Interviewer: The target is the importin beta-2 subunit from Aspergillaceae, possibly a single domain of it.

Target sequence: MEWQPQDDPLRQLAYCLRDSLNAYDRVAQKQAEQMLIQATSSPDYVNYITYLFCTPQAPPAVSMDEQTYNVIRFAAGMNLKTKIRVAYNTITPQSLAYIKSATLVGLRDANSQVRNSAGSVITEVVSKAGLLAWPEVLHDLLTLVENTAGDVPLMAQEAAMSALAKVCEDNRKILDRDYQATALWM

Starting minibinder: SEAEEFIYYSSDNVDYADFYLQQIKGRNPRSPRARALRRELIAILEELYDIYSDALPLAEAGGASEDSIRRFRREERAALARFERAIEEYAAV

Computed backbone of the complex, before any changes:
Amino acid sequence: MEWQPQDDPLRQLAYCLRDSLNAYDRVAQKQAEQMLIQATSSPDYVNYITYLFCTPQAPPAVSMDEQTYNVIRFAAGMNLKTKIRVAYNTITPQSLAYIKSATLVGLRDANSQVRNSAGSVITEVVSKAGLLAWPEVLHDLLTLVENTAGDVPLMAQEAAMSALAKVCEDNRKILDRDYQATALWM
Amino acid sequence: SEAEEFIYYSSDNVDYADFYLQQIKGRNPRSPRARALRRELIAILEELYDIYSDALPLAEAGGASEDSIRRFRREERAALARFERAIEEYAAV
Repeated sequence: MEWQPQDDPLRQLAYCLRDSLNAYDRVAQKQAEQMLIQATSSPDYVNYITYLFCTPQAPPAVSMDEQTYNVIRFAAGMNLKTKIRVAYNTITPQSLAYIKSATLVGLRDANSQVRNSAGSVITEVVSKAGLLAWPEVLHDLLTLVENTAGDVPLMAQEAAMSALAKVCEDNRKILDRDYQATALWM
Repeated sequence: SEAEEFIYYSSDNVDYADFYLQQIKGRNPRSPRARALRRELIAILEELYDIYSDALPLAEAGGASEDSIRRFRREERAALARFERAIEEYAAV
């Protein structure tokens, strides 16, 4: 059974994320940052920010205009990256699978900041888990770059290529070793 | 390590600065002051990226000294402070 958000926690988090980036109101910004720090200790926090990050249109519980919702999506992506960086070991395997799925959706997003965040989350997950713990990531990224289905927008191909390049560079020793080992047995 | 931590947060700060600059790029600046502030914000974003880009190979080589990282942090903090002031002033025009 897939995880589903509850309306009130979703709305409260969305408002906190919006306020956390409000350059026009420092008091609201600081209050939102404090509330987000407390929210990170909730076991469902990572599911809520993943949901907002990968949902392209504001859900009914979070009724607002597209521009405001895109602020929330950017903030969700940044907070997701931070959660993975500082607390990876607290993320359950089910939540990690959700994150992996959400990043592939995000690479195709019409919003460039969502696409960039998706790439950054992918490289952060690989950095923490290791490439061997996400074996399909290279294939999935390459499929987007090659556009074999013919339905990948140019901007999504560029985002996937940037993520692929970073993953390959960060993991050169593992990739070189596997190539040499395969060549020896062939 | 302190270098790897700096790289992560430096990259985040570039992304945040780019986010705010994209927000104002959707507005037509109506005054010479607003155009000047937008140029300044672009230049600061480039400076933040240069700090990140200069620090990255030193962190990857494993030879980044504590003094080098402390210098990068100081430079970044100054650039971020200038960025925040310019964003706030742009909002007021």

Designer: Every structure and binding outcome here is a prediction, and nothing has been measured.

Interviewer: True or false: substituting binder Tyr8 to Trp changes predicted binding very little.

Designer: False; it deteriorates sharply. Tyr8, on helix 1, rests against target Arg85 and hydrogen-bonds to target Ser127. With Trp, no reliable binding pose emerges. The larger ring, which lacks the hydroxyl, may fit poorly here.

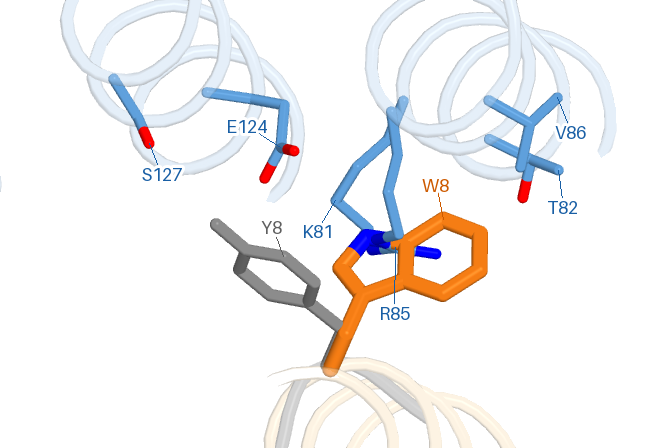
Tyr8 to Trp, overlaid on the earlier pose near target Arg85 and Ser127, with the old side chain gray, the new one orange and target residues blue. Each close-up shows one of several predicted models, with close polar atoms joined by dashes; the text counts only contacts that most of the models share.

Interviewer: If binder Phe19 to Ala were made, would binding suffer?

Designer: Yes, predicted binding would suffer badly. Phe19, on helix 1, nestles against target Leu21, Val71, Phe74 and Gln113. Ala leaves the pose uncertain, probably because a methyl group cannot cover that largely hydrophobic patch.

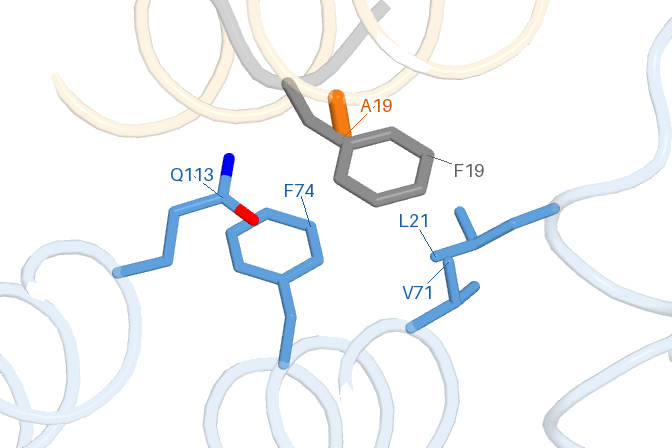
Phe19 to Ala, with target Leu21, Val71, Phe74 and Gln113.

Interviewer: Do binder Tyr16 to Thr and Glu84 to Arg together make a weaker binder?

Designer: Yes, a much weaker one in the prediction, with no dependable pose. Tyr16, on helix 1, covers target Leu21, Phe74 and Met78, while Glu84, on helix 3, forms a salt bridge with target Arg26. Losing the ring or reversing the charge could each be responsible.

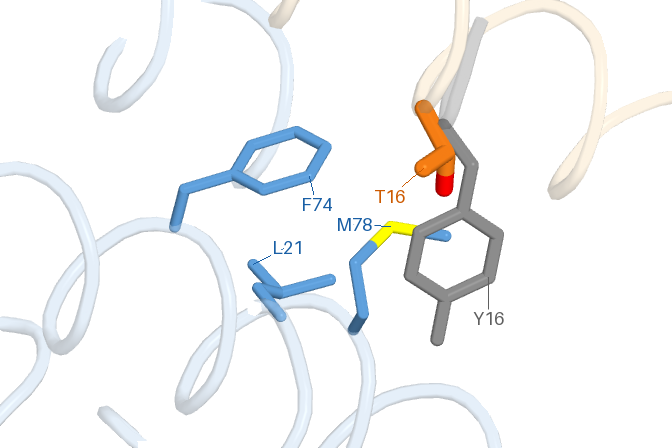
Tyr16 to Thr, with target Leu21, Phe74 and Met78.

Interviewer: What do binder Ser11 to Asp and Phe83 to Tyr do to affinity?

Designer: They greatly reduce predicted affinity. Neither original residue contacts the target consistently. Asp11, on helix 1, only grazes target Lys81, and Tyr83, on helix 3, makes no lasting contact. Yet the binder shifts: its Tyr20 stops packing against target Leu21, and its Glu84 and Glu88 lose their salt bridges to target Arg26. The contacts don't reveal which substitution causes that.

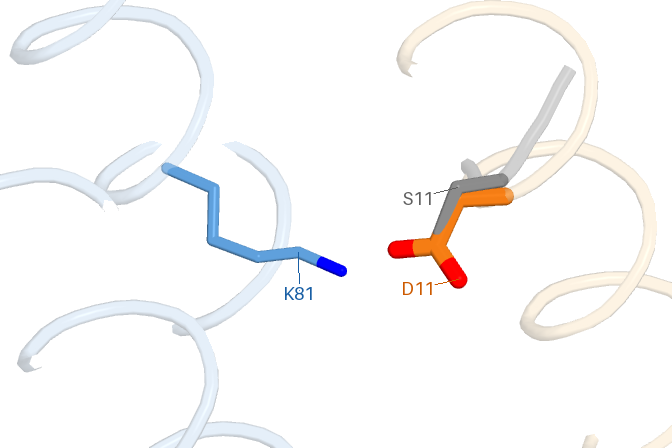
Ser11 to Asp, with target Lys81.

Interviewer: True or false: binder Asp12 to Phe makes little difference.

Designer: False; modelled binding falls steeply. Asp12, on helix 1, lies against target Met78 and forms salt bridges with target Lys81 and Arg85. Phe meets target Met78 and Asn79 in a shifted pose, where binder Phe83 and Ile87 reach target Ala23 and Tyr24. That packing apparently cannot replace the charge pairing.

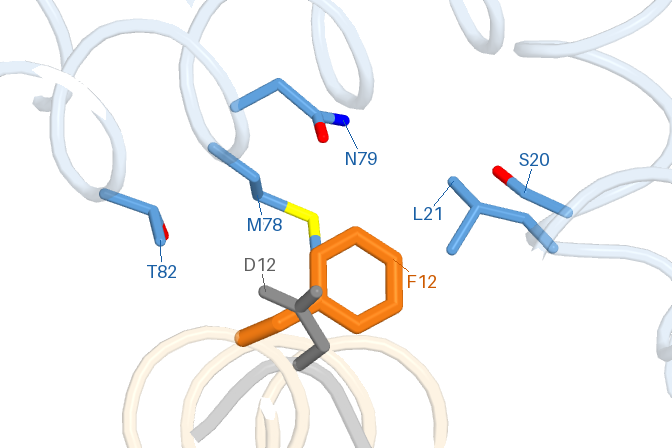
Asp12 to Phe, with the old binder overlaid on the new pose near target Met78 and Asn79.

Interviewer: With binder Asp12 to Gln instead, would binding suffer?

Designer: Yes, heavily, according to the prediction. Gln hydrogen-bonds to target Thr82 but gives up the salt bridges and the Met78 contact. Binder Ile87 and Tyr90 gain packing around target Tyr24, without rescuing the design. Polarity alone seems insufficient at position 12.

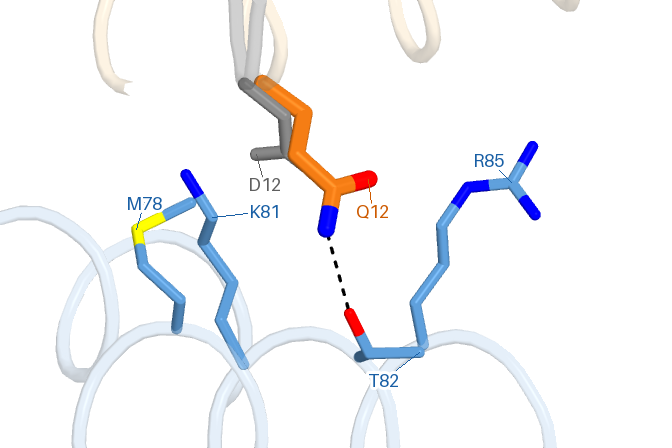
Asp12 to Gln, with target Met78, Lys81, Thr82 and Arg85.

Interviewer: Does binder Tyr8 to Asp make a weaker binder?

Designer: No, a stronger one in the prediction, and this design becomes the running best. The hydrogen bond to target Ser127 goes, but Asp stays against target Arg85 and adds a salt bridge to it. That attraction plausibly outweighs the like charge of nearby target Glu124. Elsewhere, binder Gln22, Arg27 and Phe83 gain packing against target Gln113, Tyr24 and Ala23, respectively.

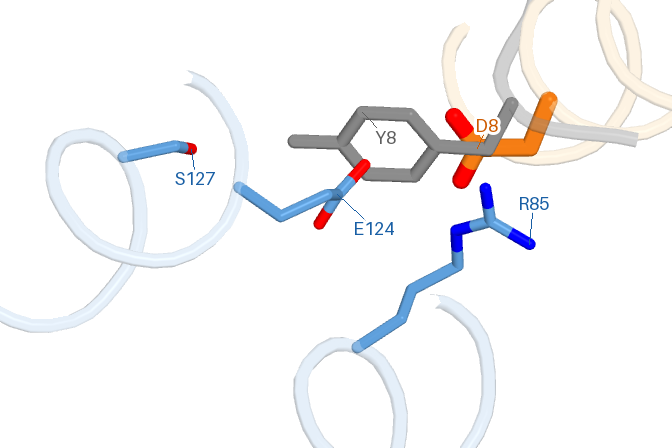
Tyr8 to Asp, with target Arg85, Glu124 and Ser127.

Interviewer: With Asp8 carried forward, what does binder Arg27 to Glu do to affinity?

Designer: It sharply reduces computed affinity. Arg27, on helix 1, lies against target Tyr24 and hydrogen-bonds to it. With Glu, the binder finds no convincing pose. A shorter, negative side chain probably cannot reproduce how Arg meets that aromatic residue.

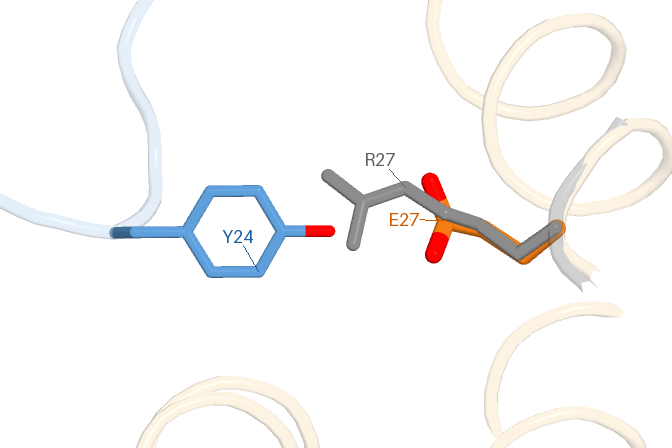
Arg27 to Glu, overlaid on the earlier pose beside target Tyr24.

Interviewer: True or false: compared with the running best, binder Asp12 to Trp plus Gln23 to Trp changes binding very little.

Designer: False; predicted binding deteriorates greatly, and the pose becomes uncertain. Gln23, on helix 1, only brushes target Val71, whereas Asp12 pairs with target Lys81 and Arg85. Losing that charge is a likely cause, though bulk at either position could contribute.

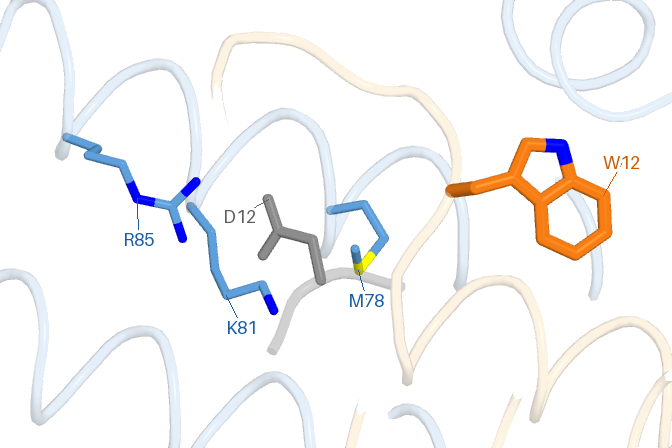
Asp12 to Trp, overlaid on the earlier pose near target Met78, Lys81 and Arg85.

Interviewer: If binder Asp12 to Val were made, would binding suffer?

Designer: Yes, it is expected to suffer. Val is compact but uncharged, and only skims target Met78, Lys81 and Arg85. Binder Asp15 also loses its salt bridge to target Lys81 and hydrogen bond to target Asn116, while binder Gln22 leaves target Gln113. The disturbance appears to spread along the helix.

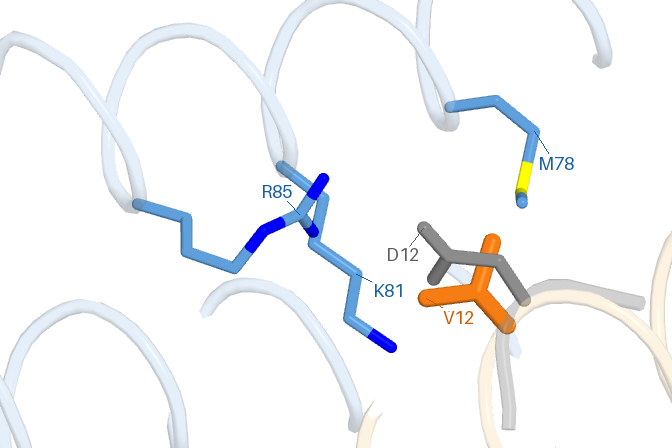
Asp12 to Val, with target Met78, Lys81 and Arg85.

Interviewer: Does binder Asp12 to Tyr weaken binding?

Designer: Yes, predicted binding is far weaker. Tyr lies against target Met78, Lys81, Thr82 and Arg85 and hydrogen-bonds to the Lys81 backbone. The salt bridges disappear, though, as do the contacts of binder Asp15 with target Asn116 and binder Phe83 with target Ala23. Broader packing seems a poor exchange for charge here.

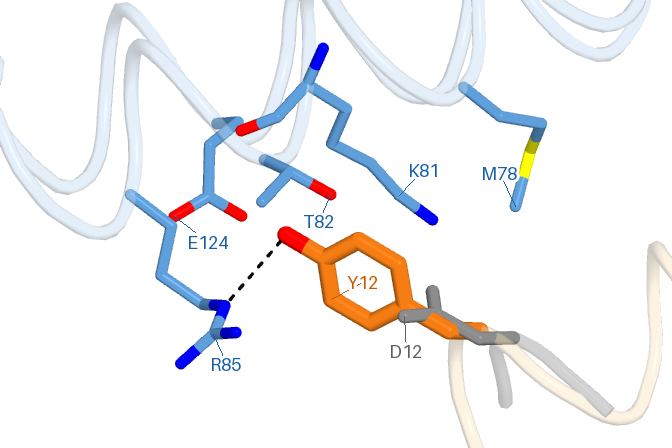
Asp12 to Tyr, with target Met78, Lys81, Thr82 and Arg85.

Interviewer: What does binder Phe19 to Ile do to affinity?

Designer: It cuts modelled affinity severely, leaving no trustworthy pose. Ile is hydrophobic, but its shorter, branched shape may not span target Leu21, Val71, Phe74 and Gln113 as the flat ring does.

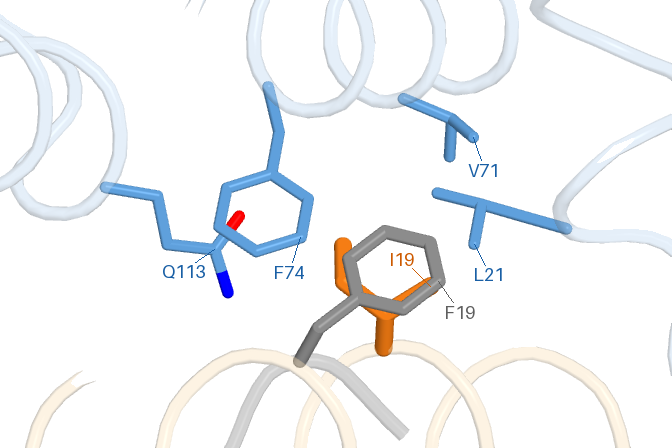
Phe19 to Ile, with target Leu21, Val71, Phe74 and Gln113.

Interviewer: True or false: binder Phe19 to Arg leaves binding much the same.

Designer: False; computed binding is far worse, again without a reliable pose. Arg has length, but would bring a charge into a mostly nonpolar patch. Taken with Ala and Ile, this suggests the site needs both the shape and the hydrophobicity of Phe.

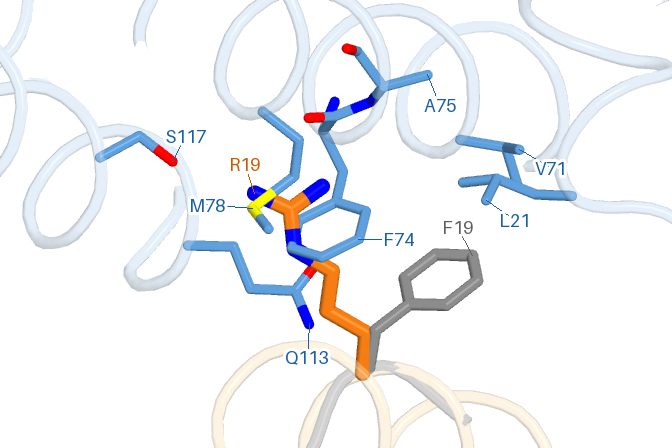
Phe19 to Arg, overlaid on the earlier pose near target Leu21, Val71, Phe74 and Gln113.

Interviewer: Would binding suffer with binder Asp12 to Asn?

Designer: Yes, predicted binding would decline. Asn keeps the packing against target Met78 and hydrogen-bonds to target Lys81, but cannot form salt bridges. Binder Asp15 also loses its hydrogen bond to target Asn116. Because Asn is so close to Asp in shape, this points to the charge itself mattering.

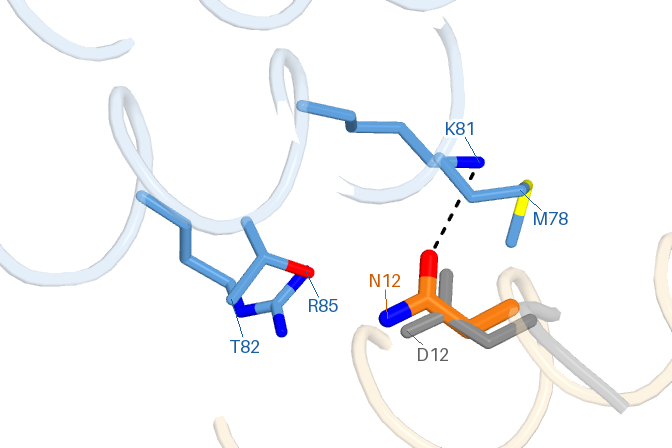
Asp12 to Asn, with target Met78, Lys81 and Arg85.

Interviewer: Do binder Tyr20 to Arg and Ala91 to Leu make a weaker binder?

Designer: Yes, weaker in the prediction. Tyr20, on helix 1, touches target Ala23 and hydrogen-bonds to the backbone of target Leu21; Arg holds no lasting contact. Leu91, on helix 3, meets target Tyr24 as Ala did. Binder Asp18 gains a hydrogen bond to target Gln113, but binder Asp15 and Arg27 lose theirs to target Asn116 and Tyr24. Position 20 looks the likelier cause, though the pair cannot be separated.

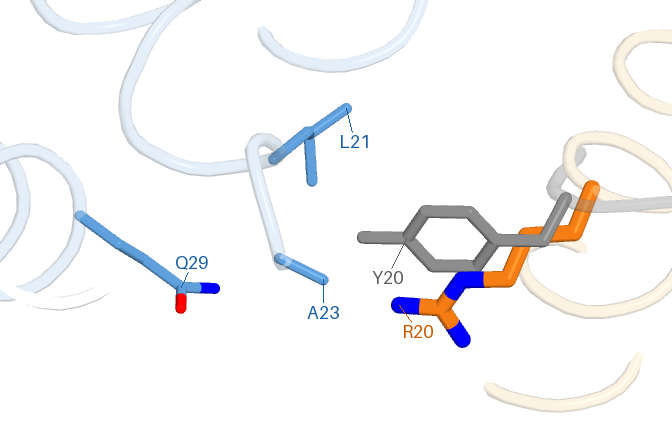
Tyr20 to Arg, with target Leu21, Ala23 and Gln29.

Interviewer: What do binder Gln22 to Asn and Gln23 to Arg do to affinity?

Designer: They lower predicted affinity drastically, and no clear pose remains. On helix 1, Gln22 rests against target Gln113 and Gln23 grazes target Val71. Asn may fall short, or Arg may sit badly beside a nonpolar residue, but such modest contacts don't readily explain so large a loss.

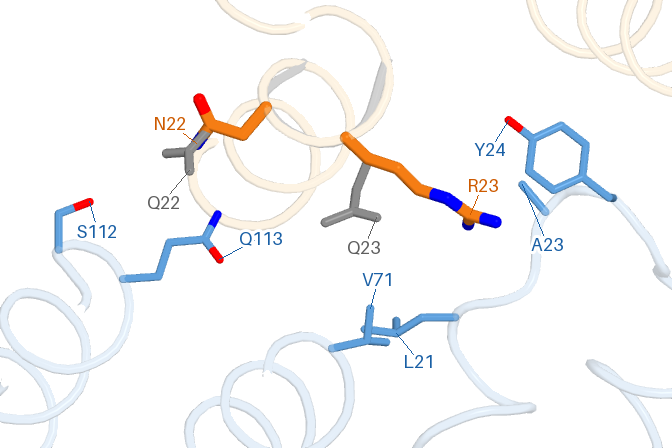
Gln22 to Asn and Gln23 to Arg, overlaid on the earlier pose near target Val71 and Gln113.

Interviewer: True or false: compared with the running best, binder Asp15 to Leu plus Arg35 to Lys changes binding very little.

Designer: False; predicted binding improves, and this design becomes the running best. Leu15, on helix 1, keeps the packing against target Phe74 and Met78 while giving up Asp's bonds to target Lys81 and Asn116. Lys81 now forms a salt bridge with binder Asp8 and a hydrogen bond with binder Ser11. Binder Tyr9 takes over from Asp8 in packing against target Arg85, while binder Tyr20 loses its bond to the target backbone.

Position 35, on helix 2, has no consistent target contact before or after. Leu plausibly suits its nonpolar neighbours better than Asp, but neither substitution is tested alone.

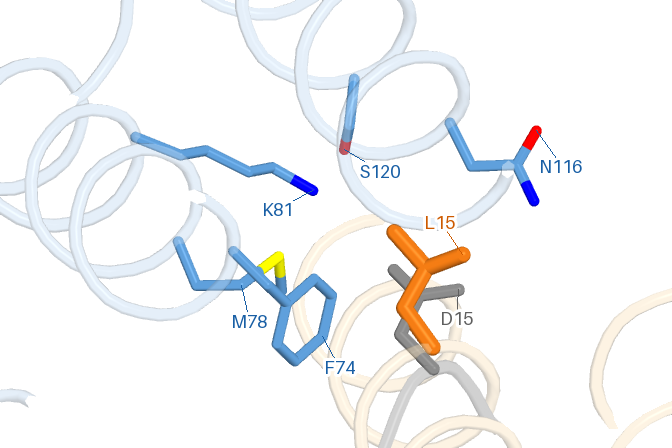
Asp15 to Leu, with target Phe74, Met78, Lys81 and Asn116.

Interviewer: With both carried forward, would binding suffer from binder Tyr20 to Phe?

Designer: Yes, modelled binding would suffer greatly. In the running best, Tyr20 lies against target Leu21 and Ala23 and hydrogen-bonds to target Gln29. Phe preserves the packing but loses that bond, suggesting that the hydroxyl matters as well as the ring.

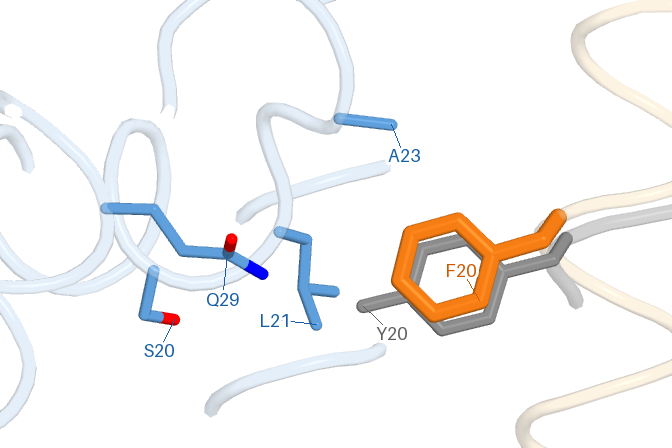
Tyr20 to Phe, with target Leu21, Ala23 and Gln29.

Interviewer: Which design is best overall?

Designer: The one carrying Tyr8 to Asp, Asp15 to Leu and Arg35 to Lys. Its modelled interface is confident, and it is predicted to bind far better than the start.

Final sequence: SEAEEFIDYSSDNVLYADFYLQQIKGRNPRSPRAKALRRELIAILEELYDIYSDALPLAEAGGASEDSIRRFRREERAALARFERAIEEYAAV

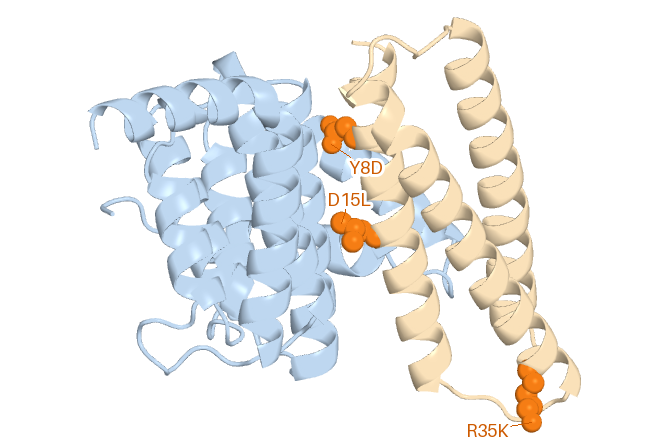
The final complex, with the target pale blue, the binder pale orange and side chains that differ from the start as orange spheres.

Interviewer: What does this target want from a binder?

Designer: The predictions favor a helix with an acidic stretch followed by a hydrophobic face. Binder Asp8 and Asp12 pair with target Lys81 and Arg85. Binder Leu15, Tyr16 and Phe19 cover the patch formed by target Leu21, Val71, Phe74 and Met78, and binder Tyr20 supplies both a ring and a hydroxyl that reaches target Gln29.

Around that core, the favored design keeps binder Gln22 against target Gln113, binder Arg27 and Ala91 against target Tyr24, and binder Glu84 and Glu88 paired with target Arg26. Of these, only Arg27 is tested alone.

On the binder, the predictions argue against Trp at position 8, uncharged residues at 12, small, branched or charged replacements for Phe19, removing the Tyr20 hydroxyl, and reversing the charge at 27.